Designing a minibinder against the Os11g0173750 protein, one substitution at a time

The target is the Os11g0173750 protein from Poaceae, the grass family, and the binder is a 90-residue minibinder.

Target sequence: MQSVECAGGGQISTAADVYSFGVVLLEIFIRRRPTDDMFKDGLSIAKFTEMNIPDKMLQIVDPQLVQELSLCKEDSVINDENGAQCVLSVLNIGLCCTDSAPSKRISMQEAADKLHTIRDSYLRGY

Starting binder, the first baseline: GSRSEAVKRALKRIASRLIDIADEYPESARALGAFLIEFLAVFAEYLGRKSPDPEELKPLLFEDVVEKIRNPELREEIKEEIEEFVRELA

Predicted starting complex, target first:
């Protein structure tokens, strides 16, 4: 059995890798460009998300995703509470990945486990 | 590095493609939402491995995600997107 300590170079996930995954996760669901005017003056997508969930979640999620998953009946009126709760849970994982303090970020395995649970809940809600 | 940027580009591209595909297959939109979440879960697990190899990702995605898609035309389209994603990581 060969002992392998941290080899570096993407061989073992790091707090920086978790952060990058979390940012992409948020960008996928919110689909805003990093150069968007709202991100001037240092506003991050993580802070933007934190400021707007849960109450304004459907206003910041990608409108194409809201429409395709039928999350809303009318502007800001939830149609699919199970789907909306699952999307909220994914956004919260993104926030847990992007804490400004690297030591507070969840691990990549924790992120994976939570996402598996959300997927199962999403399907079960039908 | 440039590998980290390539991974981010590839993830955003495949996620955008999946959302666009959901528009083509509205009767499968719920399944595609679940597929997107599961895809992200499998990829997060892959990134947590000590020696991640993009070629290991294909069988995981095919067996755990793609095989659960019942529409064969949709399944093939998703398989093509996964193969492109893995190529981008290589």
């Amino acid at each position: 059995m060969q002992s392998v300590e941290c080899a570096g170079g993407g061989q073992i996930s790091t707090a920086a890798d978790v952060y990058s995954f979390g940012v992409v996760l948020l960008e996928i669901f919110i689909r805003r460009r990093p150069t968007d005017d709202m991100f001037k003056d240092g506003l991050s997508i993580a802070k933007f998300t934190e400021m707007n969930i849960p109450d304004k979640m459907l206003q910041i999620v990608d409108p194409q995703l809201v429409q395709e998953l039928s999350l809303c009946k009318e502007d800001s009126v939830i149609n699919d509470e199970n789907g909306a709760q699952c999307v909220l849970s994914v956004l919260n994982i993104g926030l847990c990945c992007t804490d400004s303090a690297p030591s507070k970020r969840i691990s990549m395995q924790e992120a994976a486990d939570k996402l598996h649970t959300i997927r199962d809940s999403y399907l079960r809600g039908y | 590095g440039s590998r980290s940027e390539a991974v981010k580009r590839a993830l955003k591209r495949i996620a955008s493609r999946l959302i666009d595909i959901a528009d083509e297959y509205p009767e499968s939109a719920r399944a595609l939402g679940a597929f997107l979440i599961e895809f992200l879960a499998v990829f997060a697990e892959y990134l947590g491995r000590k020696s991640p190899d993009p070629e290991e990702l294909k069988p995981l995605l095919f067996e755990d995600v793609v095989e659960k898609i019942r529409n064969p035309e949709l399944r093939e389209e998703i398989k093509e997107e996964i193969e492109e994603f893995v190529r981008e990581l290589a």

Every structure and every outcome described here comes from a structure prediction model; none of it has been measured in the lab.

What happens with isoleucine in place of Glu38, in the middle of the binder's second helix? Predicted binding is weaker, and the baseline stays as it is. Glu38 hydrogen-bonds to the target's His116 and forms a salt bridge with the target's Arg119. Isoleucine still rests against Arg119 but can form neither of those polar links, which probably explains the drop.

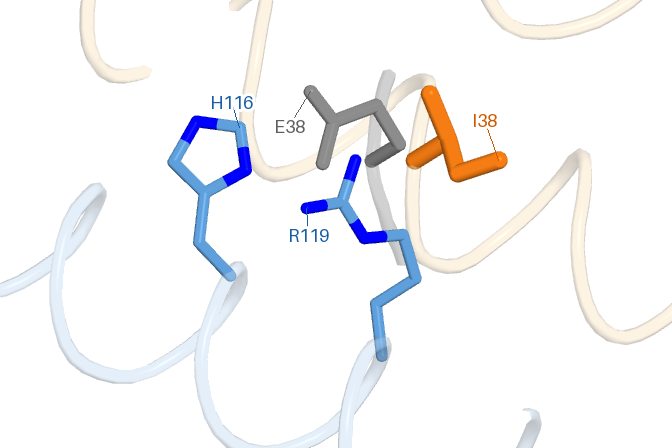
Isoleucine in place of Glu38, with the old side chain in gray, the new one in orange, and the target's His116 and Arg119 in blue. Throughout, dashed lines are the polar contacts of just the one model drawn; only those that persist from model to model count as bonds in the text.

Can the second helix take two smaller side chains, serine in place of Arg30 and valine in place of Ile37? This version ranks lower than the baseline, so neither substitution is kept. Arg30 pairs with the target's Asp80 and lies against its Tyr122 and Tyr126; serine only grazes a different stretch, Leu71 to Lys73. Valine keeps the target's Ile118 and Arg119 and picks up Leu123, but loses Leu115 and Tyr122. Lost charge and lost bulk may both matter, and the step can't separate them.

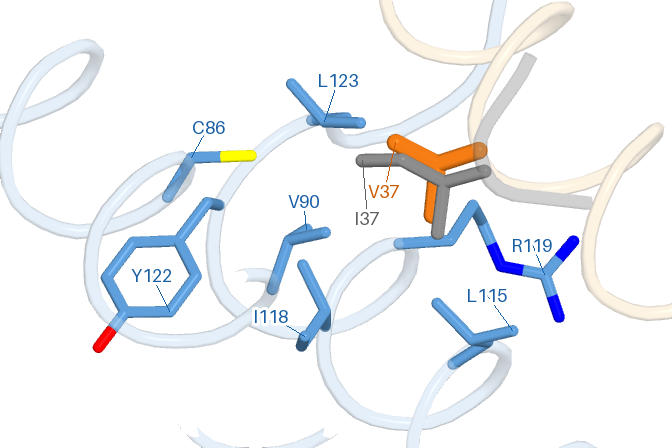
Valine in place of Ile37, near the target's Cys86, Val90, Leu115, Ile118, Arg119, Tyr122 and Leu123.

What if two alanines of the second helix grow, with lysine in place of Ala29 and leucine in place of Ala44? Predicted binding is weaker, and both alanines stay. On paper the contacts improve: Lys29 hydrogen-bonds to the backbone of the target's Glu68, and Leu44 keeps the target's Phe21, Met108 and Ala112 while adding Ala111. The contacts therefore don't explain the result, though crowding from the added bulk is possible.

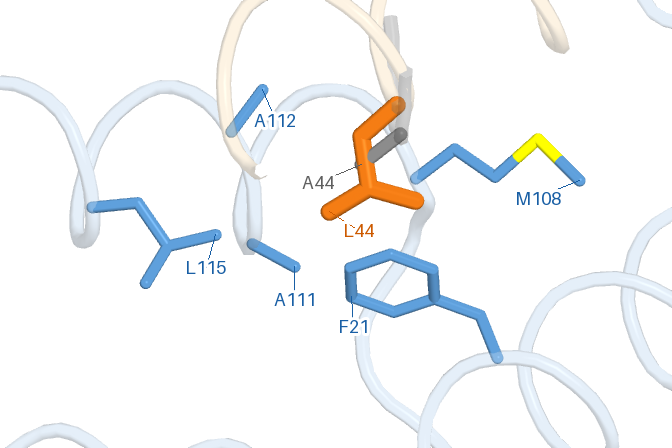
Leucine in place of Ala44, beside the target's Phe21, Met108, Ala111, Ala112 and Leu115.

How does the baseline respond to losing two negative charges, with asparagine in place of Asp23 on the first helix and threonine in place of Glu38 on the second? It ranks higher than this variant, so both acids remain. Asp23 sits close to the target's Glu68, a repulsive pairing, yet asparagine merely moves to the edge of Gln64. Thr38 touches Arg119 but lacks the charge to pair with it and loses the hydrogen bond to His116. That second loss is a likely contributor, since isoleucine at 38 also did worse by itself.

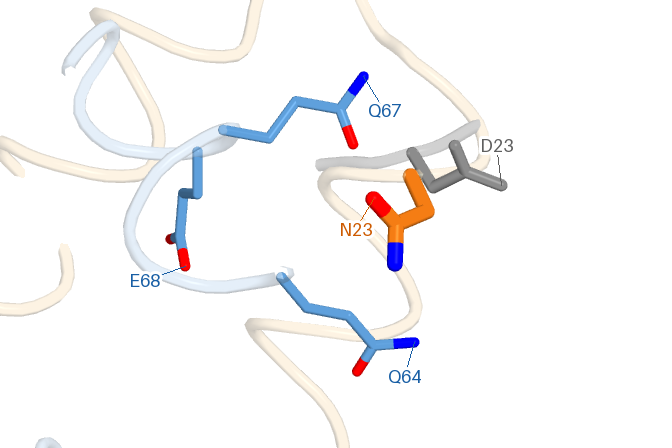
Asparagine in place of Asp23, near the target's Gln64, Gln67 and Glu68.

Would shorter polar side chains serve on the second helix, with asparagine in place of Arg30 and aspartate in place of Glu45? Predicted binding comes out weaker, and the baseline is unchanged. Asn30 keeps the target's Tyr126 but gives up Tyr122 and the salt bridge with Asp80. Asp45 gains hydrogen bonds to the target's Gln109 and His116, but also lies near the negatively charged Asp113. Lost attraction at 30 and repulsion at 45 are both plausible causes.

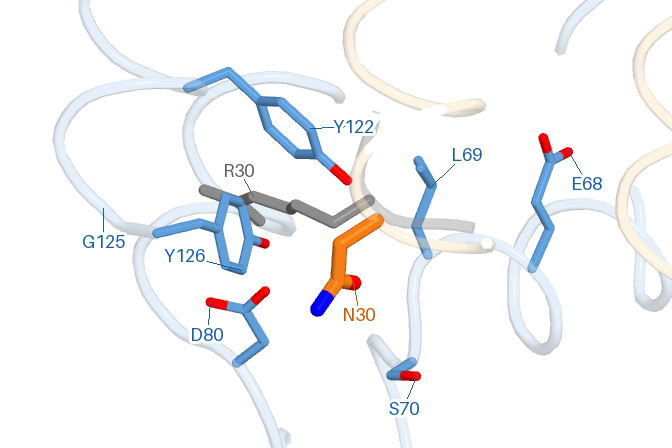
Asparagine in place of Arg30, near the target's Glu68, Leu69, Ser70, Asp80, Tyr122, Gly125 and Tyr126.

What does isoleucine do in place of Ala29, at the start of the second helix? The variant ranks lower, and alanine stays. Ala29 lies only lightly against the target's Glu68 and Leu69, while isoleucine presses on Glu68. Meanwhile three contacts elsewhere vanish: Asp20 with Gln64, Arg30 with Tyr122 and Ala44 with Met108. The extra bulk may disturb the fit around it.

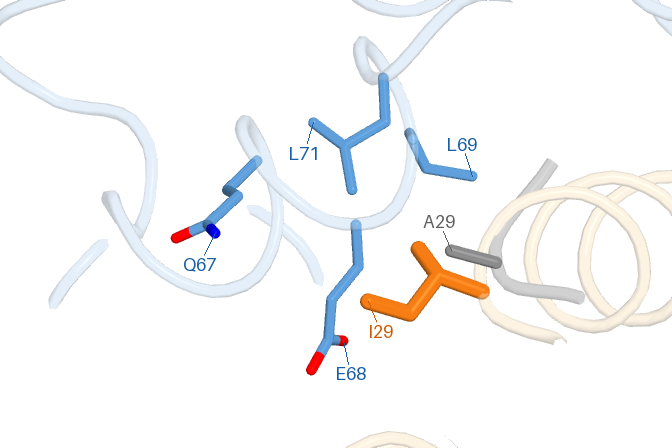
Isoleucine in place of Ala29, near the target's Gln67, Glu68, Leu69 and Leu71.

Do alanine in place of Val42, on the second helix, and tyrosine in place of Arg49, in the loop after it, change much? Predicted binding is far weaker, and both substitutions are dropped. In the baseline, Val42 just reaches the target's His116 and Arg49 just reaches its Ile12. The model gives no dependable placement for the variant, so there are no new contacts to compare, and the cause stays open.

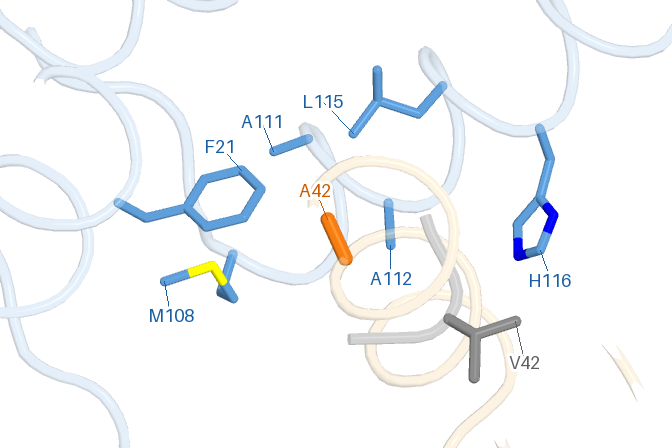
Alanine in place of Val42, laid onto the earlier design's pose, with the target's Phe21, Met108, Ala111, Ala112, Leu115 and His116.

Is there room for tryptophan in place of Ala34, on the face of the second helix turned to the target? The prediction says weaker binding, and Ala34 is retained. Alanine already meets the target's Tyr122 and Leu123; tryptophan keeps both and adds Arg119. However, Asp20 loses its hydrogen bond to Gln64, and Arg30 loses Tyr122. So large a side chain probably costs more in the surrounding fit than it earns.

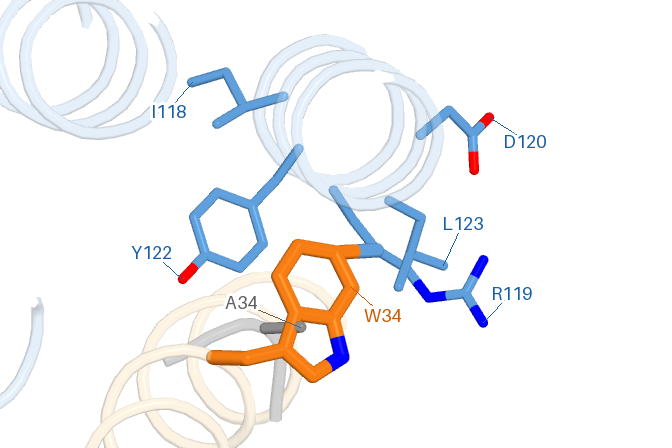
Tryptophan in place of Ala34, near the target's Ile118, Arg119, Asp120, Tyr122 and Leu123.

What about asparagine in place of Ser51, in the loop after the second helix? The two designs rank about level, and the baseline keeps serine. Neither side chain holds a lasting contact with the target, and one small polar residue replaces another, so little difference is expected.

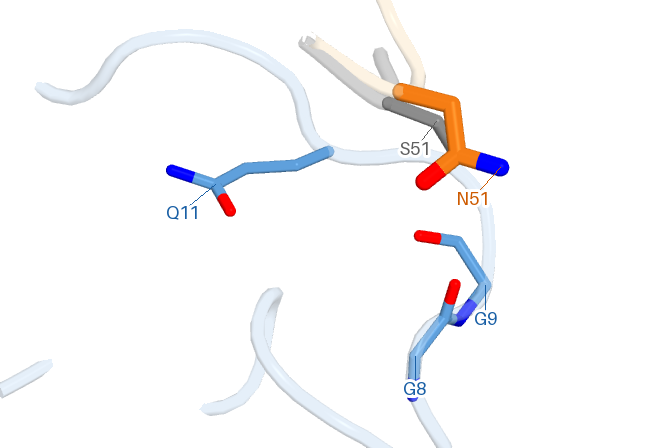
Asparagine in place of Ser51, with the target's Gly8, Gly9 and Gln11.

Could arginine in place of Leu11, on the first helix, make use of the acidic Glu27 on the target? Predicted binding is weaker, so leucine stays. Arg11 does form a salt bridge with Glu27 and still touches the target's Val24, as leucine did. But the binder's Lys8 lets go of Val24, and Asp20 loses Gln64. A charged group beside greasy Val24 may be a poor trade.

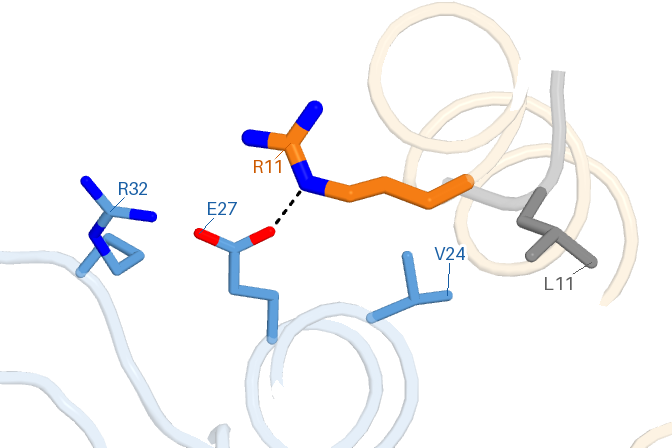
Arginine in place of Leu11, near the target's Val24, Glu27 and Arg32.

What if two charged residues become their neutral relatives, with asparagine in place of Asp20 and glutamine in place of Arg30? The result is about the same as the baseline, which is kept. Asn20 preserves the hydrogen bond to the target's Gln64. Gln30 gives up the salt bridge with Asp80 and the contact with Tyr122, but hydrogen-bonds to the target's Ser70 and stays on Tyr126. The new hydrogen bond may offset part of the lost charge pairing.

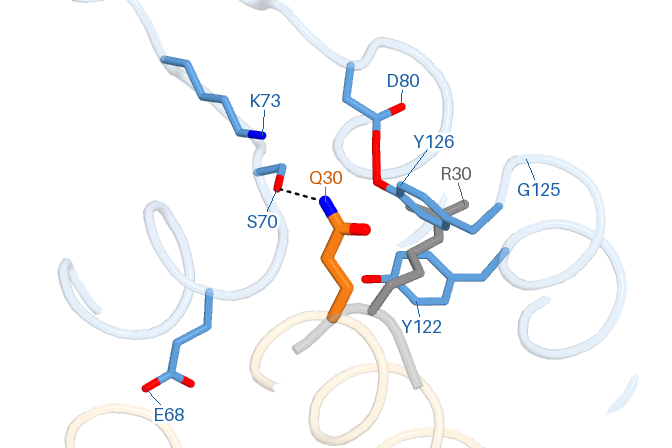
Glutamine in place of Arg30, near the target's Glu68, Ser70, Lys73, Asp80, Tyr122, Gly125 and Tyr126.

How does tyrosine fare in place of Ser16, on the first helix? Predicted binding is stronger, and Tyr16 joins the baseline. Serine only skims the target's Arg31. Tyrosine lies against both Ile28 and Arg31 and hydrogen-bonds to the backbone of Glu27. A broad aromatic ring probably covers this patch better than a tiny side chain.

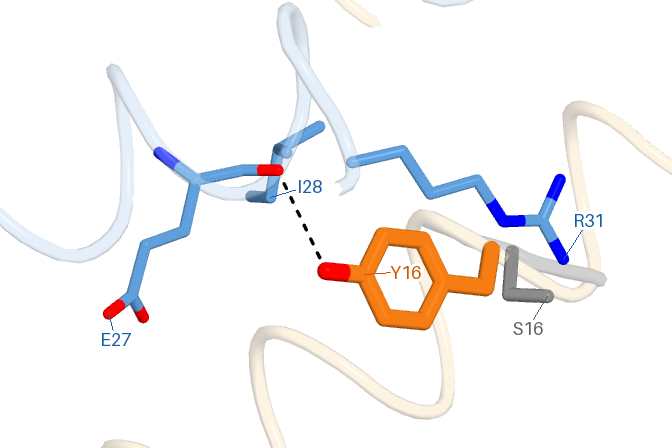
Tyrosine in place of Ser16, near the target's Glu27, Ile28 and Arg31.

With Tyr16 in place, what does tryptophan do in place of Leu40, on the second helix? The design ranks far lower, and leucine stays. Leu40 nestles against the target's Leu25 and Phe29. Tryptophan keeps Leu25, swaps Phe29 for Phe21 and Val24, and coincides with the loss of Tyr16's hydrogen bond. It is probably too big for this greasy spot.

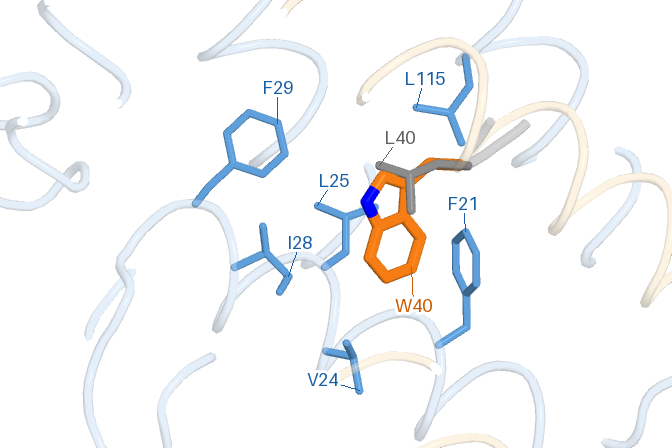
Tryptophan in place of Leu40, near the target's Phe21, Val24, Leu25, Ile28, Phe29 and Leu115.

What follows from lysine in place of Asp23 on the first helix, together with leucine in place of Gly33 on the second? Predicted binding is stronger, and both substitutions enter the baseline. Asp23 hydrogen-bonds to the target's Gln64 but crowds the like-charged Glu68; Lys23 lies along Glu68 with the opposite charge. Gly33 hardly meets the target, whereas Leu33 covers Leu69, Gly83 and Tyr122. Relieved repulsion and added greasy surface both fit the gain, but their shares are unknown.

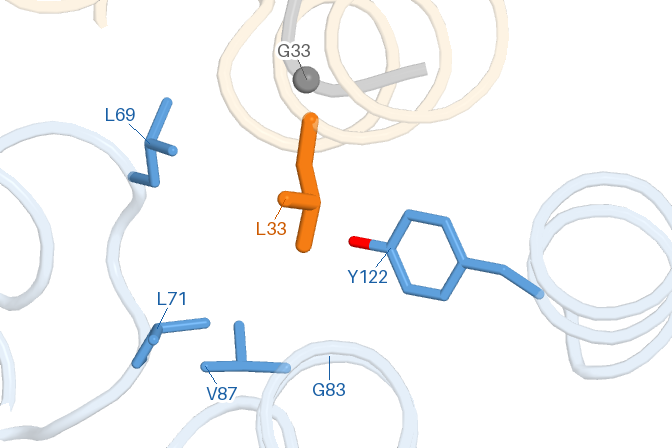
Leucine in place of Gly33, near the target's Leu69, Leu71, Gly83, Val87 and Tyr122.

Does the hydroxyl of Tyr16 matter, judging by phenylalanine in its place, alongside phenylalanine in place of Leu60 on the third helix? The variant ranks about the same, and the baseline keeps Tyr16 and Leu60. Phe16 loses the hydrogen bond to Glu27's backbone but still covers Ile28 and Arg31. Position 60 has no lasting target contact either way. The ring may therefore count for more than the hydroxyl.

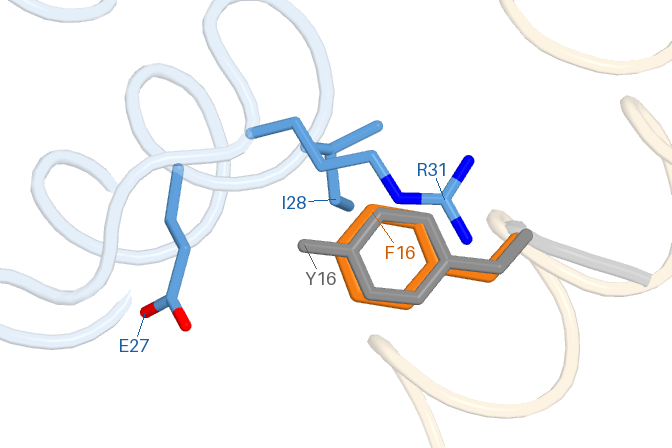
Phenylalanine in place of Tyr16, near the target's Glu27, Ile28 and Arg31.

Finally, what of leucine in place of Ile19 on the first helix, with isoleucine again in place of Glu38? Predicted binding is weaker, and neither is adopted. Leu19 keeps the target's Leu65 and gains Ile28, but loses Gln64 and Glu68. Ile38 again gives up the hydrogen bond to His116. The whole pose shifts, and Lys23 now pairs with the target's Asp62, so the effect of Leu19 can't be singled out. The loss at 38 matches what that substitution did alone.

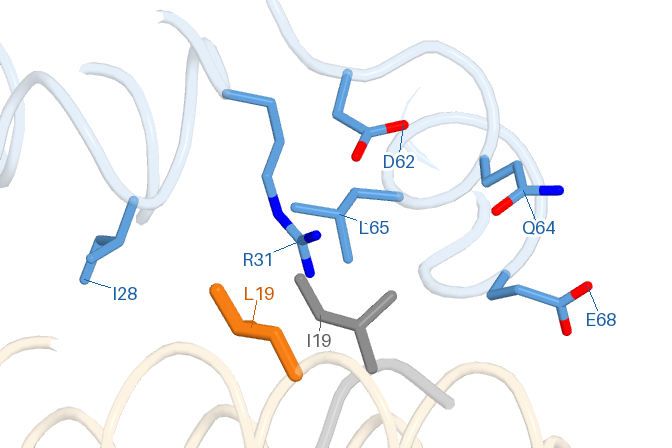
Leucine in place of Ile19, near the target's Ile28, Arg31, Asp62, Gln64, Leu65 and Glu68.

The best design overall is thus the starting binder with Tyr16, Lys23 and Leu33. It ranks far higher than the start, and the model is confident of its interface, though whether it truly binds is unknown.

Final binder: GSRSEAVKRALKRIAYRLIDIAKEYPESARALLAFLIEFLAVFAEYLGRKSPDPEELKPLLFEDVVEKIRNPELREEIKEEIEEFVRELA

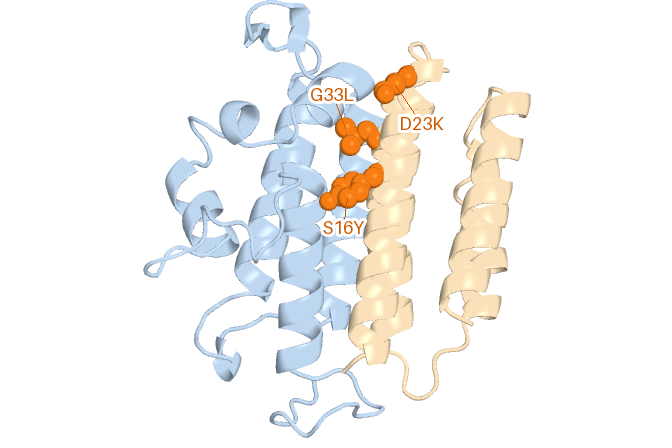
The whole final complex, with the target in pale blue, the binder in pale orange, and the side chains that differ from the start as orange spheres.

What does this target want from a binder? The predictions favor two helices laid side by side on it. On the first, Leu11 should stay greasy against the target's Val24, and position 16 favors an aromatic ring over Ile28 and Arg31. Position 23, beside Glu68, seems to suit a positive charge, though lysine was only tried together with Leu33.

On the second helix, Leu40 fits its greasy pocket and tryptophan does not. Glu38 is worth keeping for His116 and Arg119, since every replacement tried there came with weaker predicted binding. Leucine at 33 looks useful, with the same doubt as Lys23. Position 30 wants a side chain long and polar enough to reach the target: glutamine held level, while serine and asparagine appeared in weaker designs, each with a second substitution. Ala29 and Ala34 are best left small, and Ala44 probably is too, though it was enlarged only alongside Ala29.

The main things to avoid are bulk where the helix already sits close, loss of the polar links at 38, and a charge placed against Val24. A new contact is not enough by itself: several variants gained one and still ranked lower.